# Designing an antibody against a Paenibacillus stalk domain-containing protein

Target sequence: MSCVTPVSKQLFVPAKAAFEAKGAKFSADTKVITVTKGSNKLEFPVYKSIATLNGKHSTLNGVIVFNGIDYFVPQQAIDLIQ

Starting antibody Fv: VH: QVQLVQSGAEVKKPGSSVKVSCKASGGSIRYSLISWVRQAPGQGLEWMGWIISIVGTTNYAQKFQGRVIITADESSNTAYMELNSLKSEDTAVYYCAKYDRVKEKKKGKLKTTVVEIWGQGTMVTVSS VL: DIVLTQTPLSLPVSLGDQASISCRSSQSVLFPEGGKLLHWYLQKPGQSPKLLIYKVSDRASGVPDRFSGSGSGTDFTLKISRVEAEDLGVYFCSQPGEQMRTTFGAGTKLELK

This is the structural model for those sequences.
Amino acid sequence: MSCVTPVSKQLFVPAKAAFEAKGAKFSADTKVITVTKGSNKLEFPVYKSIATLNGKHSTLNGVIVFNGIDYFVPQQAIDLIQ
Amino acid sequence: QVQLVQSGAEVKKPGSSVKVSCKASGGSIRYSLISWVRQAPGQGLEWMGWIISIVGTTNYAQKFQGRVIITADESSNTAYMELNSLKSEDTAVYYCAKYDRVKEKKKGKLKTTVVEIWGQGTMVTVSS
Amino acid sequence: DIVLTQTPLSLPVSLGDQASISCRSSQSVLFPEGGKLLHWYLQKPGQSPKLLIYKVSDRASGVPDRFSGSGSGTDFTLKISRVEAEDLGVYFCSQPGEQMRTTFGAGTKLELK
């Protein structure tokens, strides 16, 4: 049996918990997630696959999702901040 | 505030399939995660799966993997849950649900709080 | 997947009593900051479930302040400071696991003695 998950999709992770576990400050509204750590500022528009790290754009391999309570991001997004 | 209205009760024979609809009003389902939960008579709540409407991604509880198909149609603002190969143990009320955010006054100030909107439930009875 | 264990399964009370319901999660490693994703629901007879508390301690819309939630890690508690007749029913805890898969506890029936 293949080890590929159904739909072969990236993992969605709970963003607040994941970023705070890396020592970052998490804030969000219905339009954008903002993450800061030291001098680094990371932004994710909700329902888009775009990240901005200190003004530099990159493309994510999944969509930023808000389910009404929690924000979920692809693991790639968590990896953008050290 | 969003409302979810489900299709009516169904009586099914073992081996058949059922497709329950969940139509939203008061807001688009485009940016919603829609969950499906069932409850057998006298039993607790059992999560079946969800769909993230804008991306079409689904996730199903292991118990239902291979038997359940959850879809969403933005043009009709309706989510669907189809359960195949029905057994008598599938007799239950089936619910759709989503979170929403509302403004309410607390101590004279307007605050955004969370509510979860549930459909009214759809009784599916599986009997010979 | 996460298993949520609720205790007690039945909680007989008199109106005006304080009530306390426990929920224990089988996993804490997915939530290193104390499992802030735990939610509580009330289902009254003949009704759909209603969200009561989200993210451990935040009251949902319309929920009176006699309801409070607390806990961290794997251990969570719902308290009702003074039980009223409208509070009777079955309480469920709920927590998303990996891939946002949801688990419900088996429920605690709050009922009159």
């Amino acid at each position: 049996m293949s080890c590929v998950t159904p739909v072969s999709k990236q993992l969605f992770v709970p963003a607040k918990a994941a970023f705070e576990a890396k020592g970052a400050k998490f804030s969000a509204d219905t339009k954008v997630i903002t993450v800061t750590k030291g001098s680094n500022k990371l932004e994710f528009p909700v329902y888009k696959s775009i990240a901005t790290l200190n003004g530099k754009h990159s493309t994510l391999n999944g969509v930023i999702v808000f389910n009404g309570i929690d924000y979920f991001v692809p693991q790639q997004a968590i990896d953008l901040i050290q | 505030q969003v409302q979810l209205v489900q299709s009516g009760a169904e009586v099914k024979k073992p081996g058949s399939s059922v497709k329950v609809s969940c139509k939203a009003s008061g807001g688009s389902i485009r940016y919603s995660l829609i969950s499906w939960v069932r409850q057998a008579p006298g039993q607790g709540l059992e999560w079946m799966g969800w769909i993230i409407s804008i991306v079409g991604t689904t996730n199903y509880a292991q118990k239902f993997q291979g038997r359940v198909i959850i879809t969403a149609d933005e043009s009709s603002n309706t989510a669907y849950m189809e359960l195949n190969s029905l057994k008598s143990e599938d007799t239950a009320v089936y619910y759709c649900a989503k979170y929403d955010r509302v403004k309410e006054k607390k101590k004279g100030k307007l605050k955004t709080t969370v509510v979860e909107i549930w459909g009214q439930g759809t009784m599916v009875t599986v009997s010979s | 997947d996460i298993v949520l264990t609720q205790t007690p399964l039945s909680l007989p009370v008199s109106l005006g009593d304080q009530a306390s319901i426990s929920c224990r999660s089988s996993q804490s490693v997915l939530f290193p900051e104390g499992g802030k994703l735990l939610h509580w629901y009330l289902q009254k007879p003949g009704q759909s479930p209603k969200l009561l508390i989200y993210k451990v301690s935040d009251r949902a819309s319309g929920v009176p302040d006699r309801f409070s939630g607390s806990g961290s890690g794997t251990d969570f508690t719902l308290k009702i400071s003074r039980v009223e007749a409208e509070d009777l029913g079955v309480y469920f805890c709920s927590q998303p696991g990996e891939q946002m898969r949801t688990t419900f506890g088996a429920g605690t029936k709050l009922e009159l003695k």

The site is mostly loops. The target's Phe12, Pro14, Val63, Val65 and Phe72 offer a hydrophobic surface, flanked by Tyr47 and the stretch from Phe66 to Asp70. Antibody residues are marked VH or VL and numbered sequentially along each chain; unmarked residues are the target's.

Every structure and binding outcome here is computed, and none is measured. Each trial is compared with the baseline, the best design up to that point.

## The two CDR3 loops and their neighbors

What happens when VH Gly56 to Asp is paired with VL Met100 to Tyr? The glycine in CDR-H2 has no lasting contact, while the methionine in CDR-L3 rests against Phe12 and Phe72.

Predicted affinity is higher, and the pair becomes the baseline. In a shifted pose, VL Tyr100 meets Pro14, Asp70 and Phe72, and VH Asp56 grazes Lys9. VH Leu33 and VH Ile52 also reach Phe72, though hold on Tyr47 is lost. Fuller burial of Phe72 may help, but neither substitution can be credited alone.

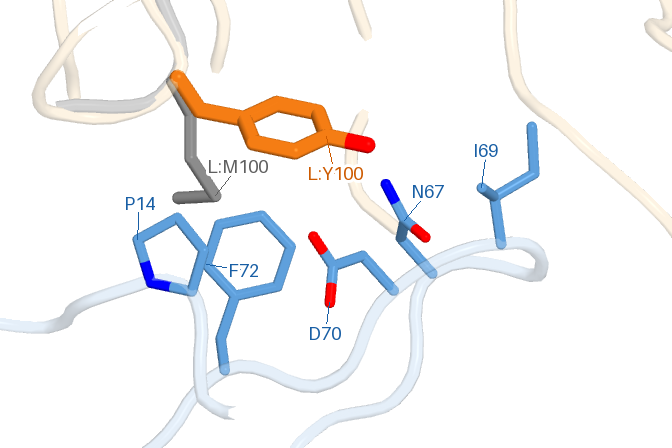
VL Met100 to Tyr near Pro14, Asp70 and Phe72, with the old binder laid onto the new pose, the old side chain gray, the new one orange and target residues blue. Each close-up shows one of several predicted models, with close polar atoms joined by dashes; a bond that most other predictions lack is treated as absent in the text.

How does VH Tyr99 to Trp fare alongside VL Glu33 to Thr? The tyrosine in CDR-H3 lies against Asn67 and Ile69; the glutamate in CDR-L1 only brushes Glu20.

This design ranks lower. The pose moves, and VH Trp99 keeps Ile69 but loses Asn67. VL Thr33 reaches Ala17 and Ala21, and VL Lys55 forms a salt bridge with Asp70, but CDR-H2 gives up contacts with Phe72 and Val63. The bulkier ring may fit this loop poorly, though either substitution could be responsible.

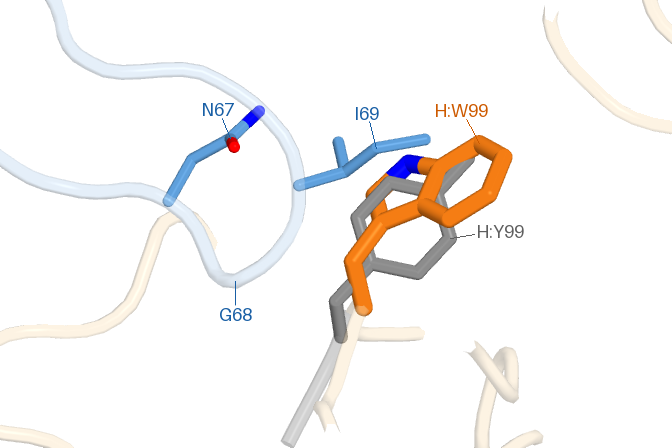
VH Tyr99 to Trp beside Asn67, Gly68 and Ile69.

What about VH Tyr99 to His with VL Tyr100 to Lys? The first tyrosine touches Asn67 and Ile69, the second Pro14, Asp70 and Phe72.

Predicted affinity is far lower, and no reliable pose emerges. Histidine is smaller and more polar than tyrosine, and lysine brings a charge toward Phe72, so both plausibly weaken hydrophobic packing.

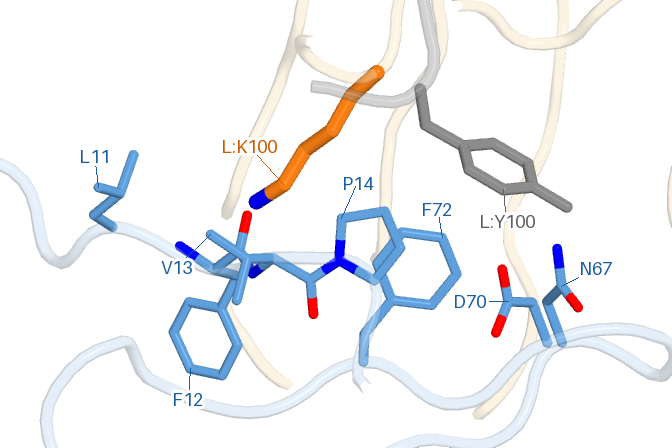
VL Tyr100 to Lys, laid onto the earlier design's pose near Phe12, Pro14, Asp70 and Phe72.

What follows from VH Ile52 to Leu and VH Arg101 to Ser? The isoleucine in CDR-H2 contacts Val65 and Phe72, and the arginine in CDR-H3 lies along Phe66 and Gly68.

The pair is predicted to diminish binding sharply, leaving the complex without a dependable pose. Serine lacks the reach of arginine, and leucine branches differently from isoleucine. Either change could spoil the fit.

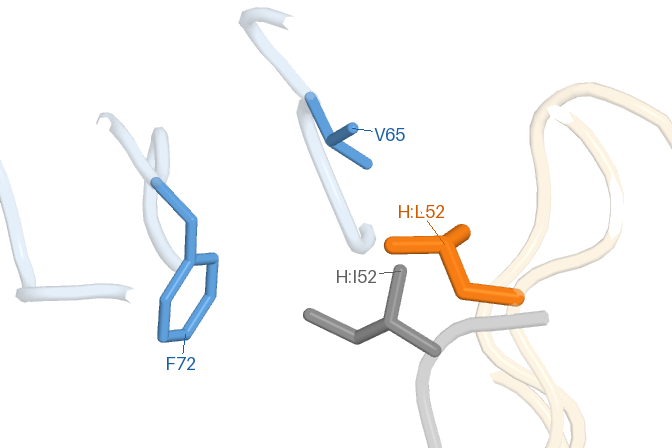
VH Ile52 to Leu beside Val65 and Phe72.

## CDR-H2 and its light-chain partners

How does the interface respond to VH Thr57 to Asp plus VL Tyr54 to Trp? The threonine skims Lys9, Gln10 and Phe12. The tyrosine, a framework residue, sits against Ile69.

The design ranks far lower and cannot be placed with confidence. A second acid beside VH Asp56 may be unwelcome near Phe12, or tryptophan may crowd Ile69; this trial cannot separate the two.

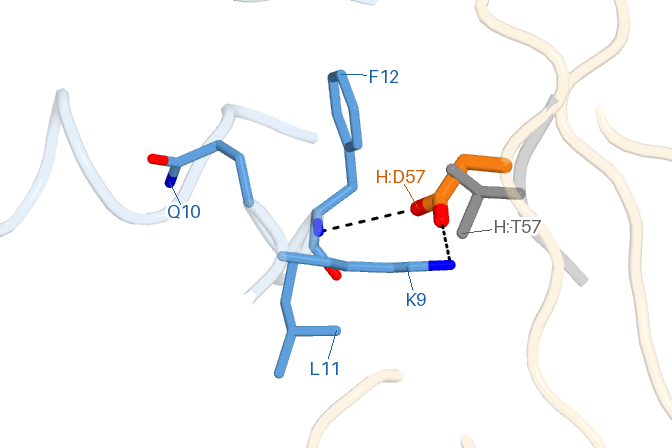
VH Thr57 to Asp near Lys9, Gln10, Leu11 and Phe12.

What does VH Thr57 to Ile do by itself, replacing that same light touch on Lys9, Gln10 and Phe12?

Predicted affinity is lower. The pose shifts and VH Ile57 only grazes Val63. VH Ile54 moves from Val63 to Tyr47, and VL Phe31 picks up Val13 and Pro14, while VH Leu33 and VH Ile52 leave Phe72. The isoleucine seems to bury too little surface to repay the rearrangement.

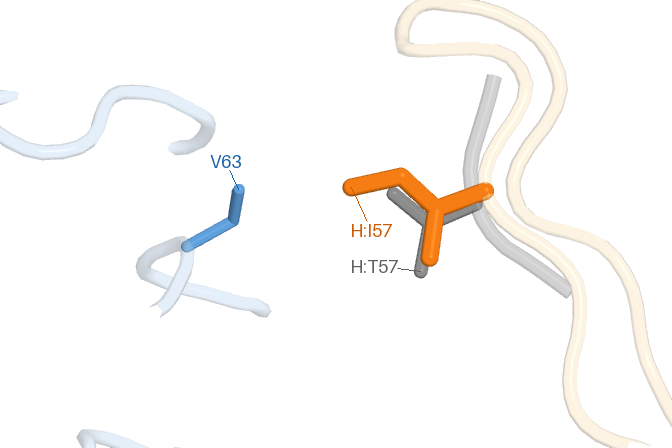
VH Thr57 to Ile near Val63, with the old binder laid onto the new pose.

And if VH Thr57 to Ile comes with VL Tyr100 to Met? In the baseline, the threonine still skims Lys9, Gln10 and Phe12, and the tyrosine covers Pro14, Asp70 and Phe72.

This combination ranks higher and becomes the baseline, retaining VH Asp56. With another shift, VH Ile57 settles onto Val63 and VL Met100 fits against Phe12, Val65 and Phe72. VH Tyr31 regains its backbone hydrogen bond to Tyr47, which VH Ile54 and VH Val55 also contact.

Only the methionine distinguishes this design from the previous trial's, so it outperforms tyrosine when VH Ile57 is present. Its flexible side chain probably lets both positions pack at once.

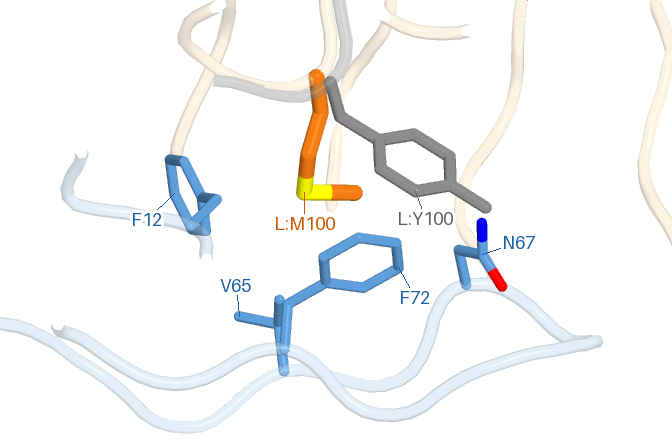
VL Tyr100 to Met among Phe12, Val65, Asn67 and Phe72, with the old binder laid onto the new pose.

## The CDR1 loops and the light-chain face

What is the effect of VH Tyr31 to Gly with VH Val114 to Ile? The tyrosine in CDR-H1 leans on Tyr47 and hydrogen-bonds to it through the backbone; the valine in CDR-H3 touches Ile69.

The ranking is essentially unchanged, so the baseline stays. VH Gly31 loses the packing but keeps the hydrogen bond, VH Ile114 still touches Ile69, and VL Lys55 gains contact with Asp70. The ring at VH position 31 looks dispensable, unless the other substitution offsets its loss.

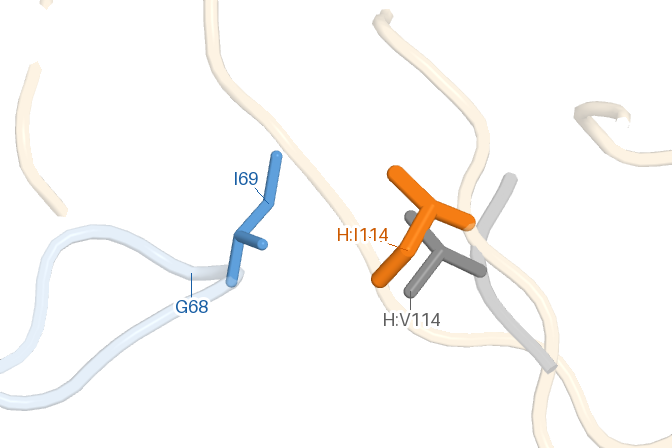
VH Val114 to Ile beside Gly68 and Ile69.

Does VL Phe31 to Tyr matter, given that this CDR-L1 ring rests on Pro14?

Predicted affinity stays about level, and the substitution is not kept. Tyrosine makes the same contact. Aromatic rings pack well against proline, and the added hydroxyl apparently contributes little.

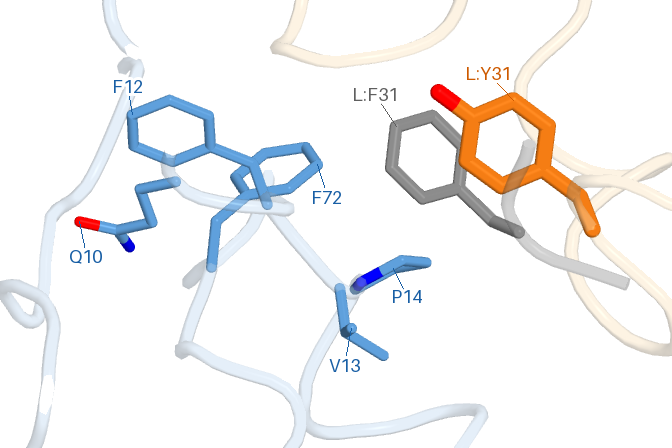
VL Phe31 to Tyr near Phe12, Val13 and Pro14.

What comes of VL Tyr54 to Trp together with VL Gln99 to Leu? The tyrosine contacts Ile69, and the glutamine in CDR-L3 runs lightly along Lys9 through Phe12.

The design ranks much lower. VL Trp54 still meets Ile69 and VL Leu99 packs against Leu11, so the contacts offer no clear explanation. Both trials containing VL Trp54 fare badly, which makes it suspect, although it never appears alone.

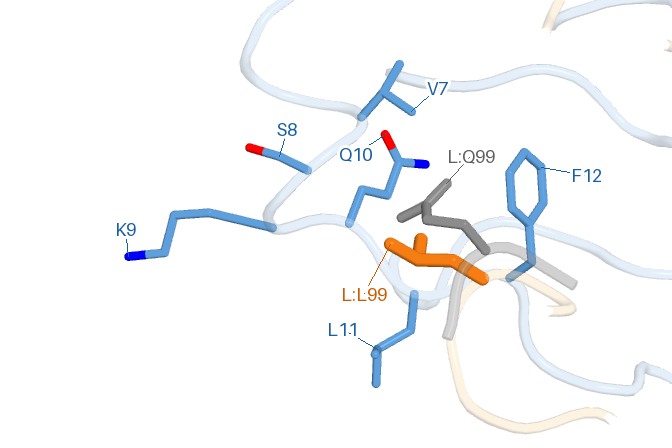
VL Gln99 to Leu along the target segment from Val7 to Phe12.

How do VL Leu37 to Gln and VL Met100 to Arg play out? The leucine in CDR-L1 covers Pro14 and Phe72, and the methionine touches Phe12, Val65 and Phe72.

Together they are predicted to diminish binding greatly. In an altered pose, VL Gln37 trades its packing for a hydrogen bond to Asp70, and VL Arg100 contacts Pro14 and Phe72 but leaves Phe12 and Val65. The new bond probably cannot pay for placing polar groups over a hydrophobic surface.

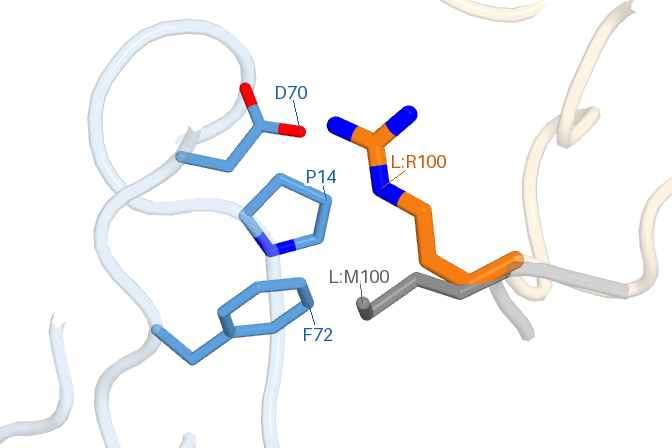
VL Met100 to Arg near Pro14, Asp70 and Phe72, with the old binder laid onto the new pose.

## Around Tyr47, Val63 and Phe72

What changes with VH Ile54 to Tyr and VH Ile57 to Met? These CDR-H2 isoleucines rest on Tyr47 and Val63, respectively.

Predicted affinity is lower. Both contacts survive, while VH Tyr54 adds a hydrogen bond to Lys48 and VH Met57 reaches Phe12. The contacts do not account for the decline; compact, branched side chains may simply suit this loop better.

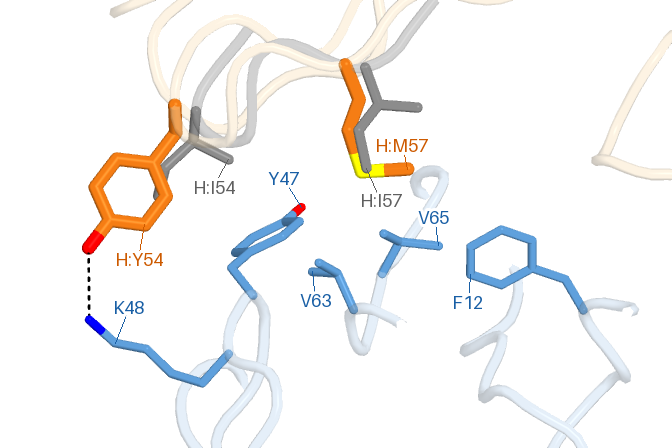
VH Ile57 to Met and VH Ile54 to Tyr near Phe12, Tyr47, Lys48 and Val63.

What if the substitutions are VH Ile54 to Asp and VH Val55 to Thr? Both original side chains lie against Tyr47.

This variant ranks far lower. Neither new residue keeps a stable contact with the target. Aspartate and threonine favor water more than the residues they replace, which likely undoes the packing on the aromatic ring.

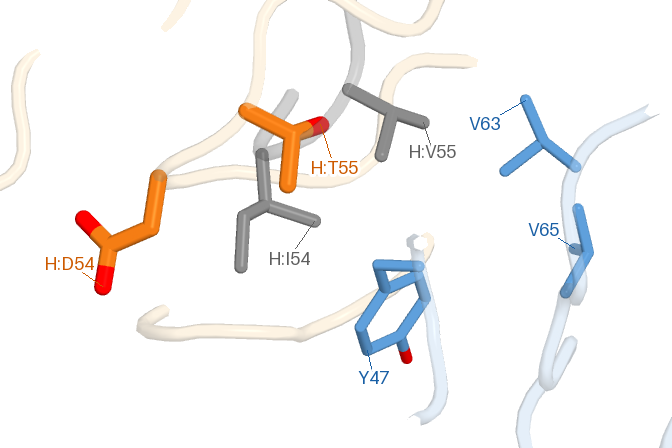
VH Val55 to Thr and VH Ile54 to Asp near Tyr47, Val63 and Val65.

How does VL Met100 to Glu fare alone, where methionine contacts Phe12, Val65 and Phe72?

Predicted affinity is much lower. The pose shifts, and glutamate retains only Phe72. Burying a charge among nonpolar residues is probably costly, a reading that also fits the trials with lysine and arginine here.

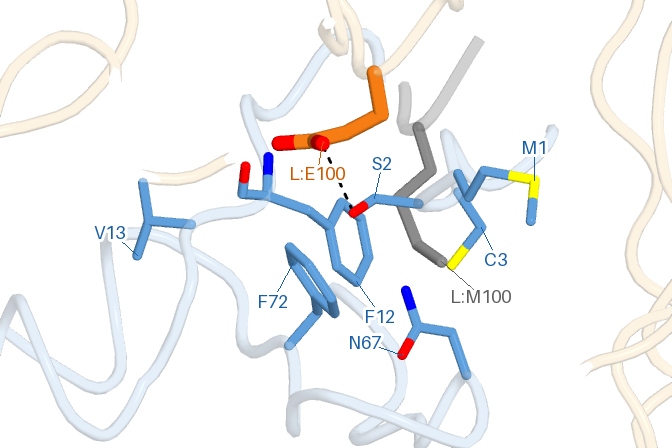
VL Met100 to Glu near Phe12, Val13, Asn67 and Phe72.

What does VH Tyr31 to Leu bring, at a position that both packs against Tyr47 and binds it through a backbone hydrogen bond?

The substitution is predicted to boost binding and joins the baseline. Leucine preserves both interactions, and VL Leu37 gains contact with Asp70. The contacts differ too little to explain the gain, though leucine may fit beside Tyr47 more comfortably than a second ring.

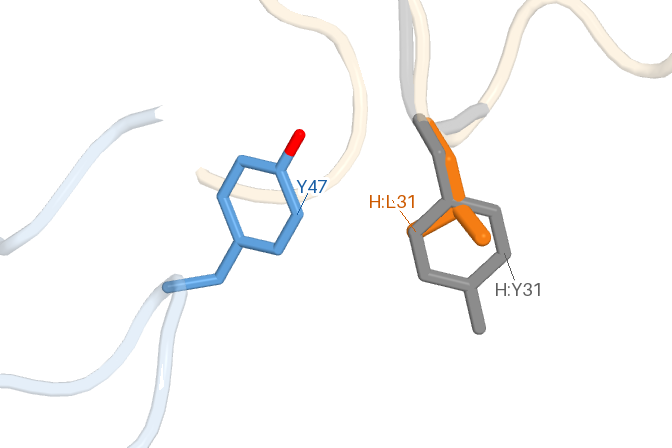
VH Tyr31 to Leu beside Tyr47.

What results from VH Val115 to Arg with VL Pro96 to Ala? Neither CDR3 residue has a persistent contact with the target.

The design ranks about the same and is not adopted. VH Arg115 remains clear of the target, and VL Ala96 just brushes Phe72. VL Gln99 gains Leu11, while VL Glu33 loses Ala17 and Ala18. Both positions seem too peripheral to matter much.

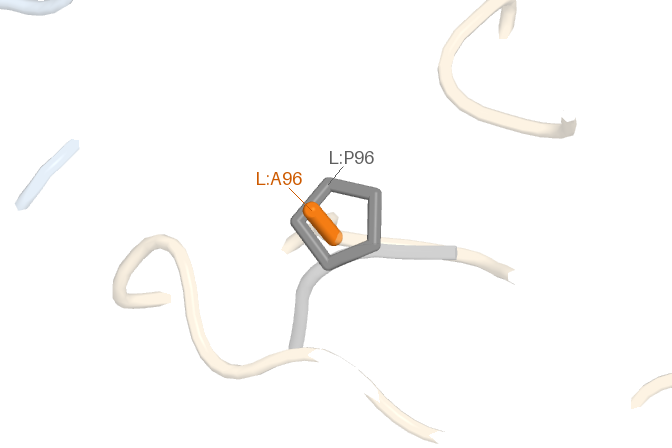
VL Pro96 to Ala, with no target residue close enough to be drawn.

## What the target wants

The best design carries VH Tyr31 to Leu, VH Gly56 to Asp and VH Thr57 to Ile, with VL Met100 restored. It ranks far higher than the start, and its predicted interface is moderately confident.

Final antibody Fv: VH: QVQLVQSGAEVKKPGSSVKVSCKASGGSIRLSLISWVRQAPGQGLEWMGWIISIVDITNYAQKFQGRVIITADESSNTAYMELNSLKSEDTAVYYCAKYDRVKEKKKGKLKTTVVEIWGQGTMVTVSS VL: DIVLTQTPLSLPVSLGDQASISCRSSQSVLFPEGGKLLHWYLQKPGQSPKLLIYKVSDRASGVPDRFSGSGSGTDFTLKISRVEAEDLGVYFCSQPGEQMRTTFGAGTKLELK

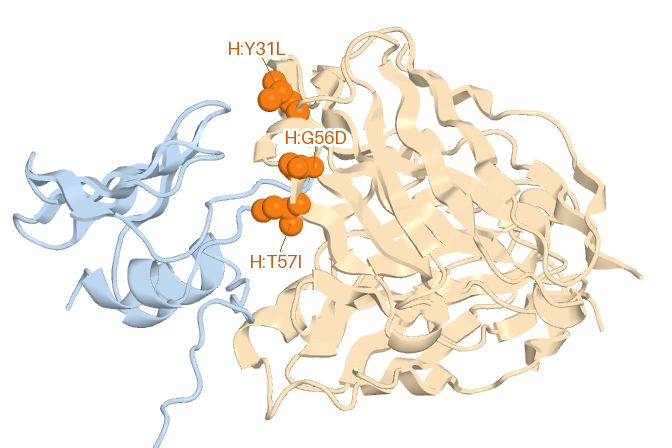
The final complex, with the target pale blue, the binder pale orange and side chains that differ from the start as orange spheres.

The predictions favor hydrophobic coverage of Phe12, Val65 and Phe72, with flexible VL Met100 at the center and VH Trp50, VH Ile52, VL Phe31 and VL Leu37 around it. Tyr47 and Val63 are best served by aliphatic residues: VH Leu31, with its backbone hydrogen bond, VH Ile54, VH Val55 and VH Ile57. That last isoleucine is favored with VL Met100, but not with VL Tyr100.

Along Phe66 to Ile69, the predictions favor keeping VH Tyr99, VH Arg101 and VL Tyr54, although each is varied only in pairs. Charges find partners at the rim, where VL Lys55 pairs with Asp70 and VL Glu98 with Lys9.

The clearest thing to avoid is a charge at VL position 100. Polar replacements at VH 54 and 55 or VL 37, and tryptophan beside Ile69, also accompany lower predicted affinity, even where a new hydrogen bond or salt bridge appears.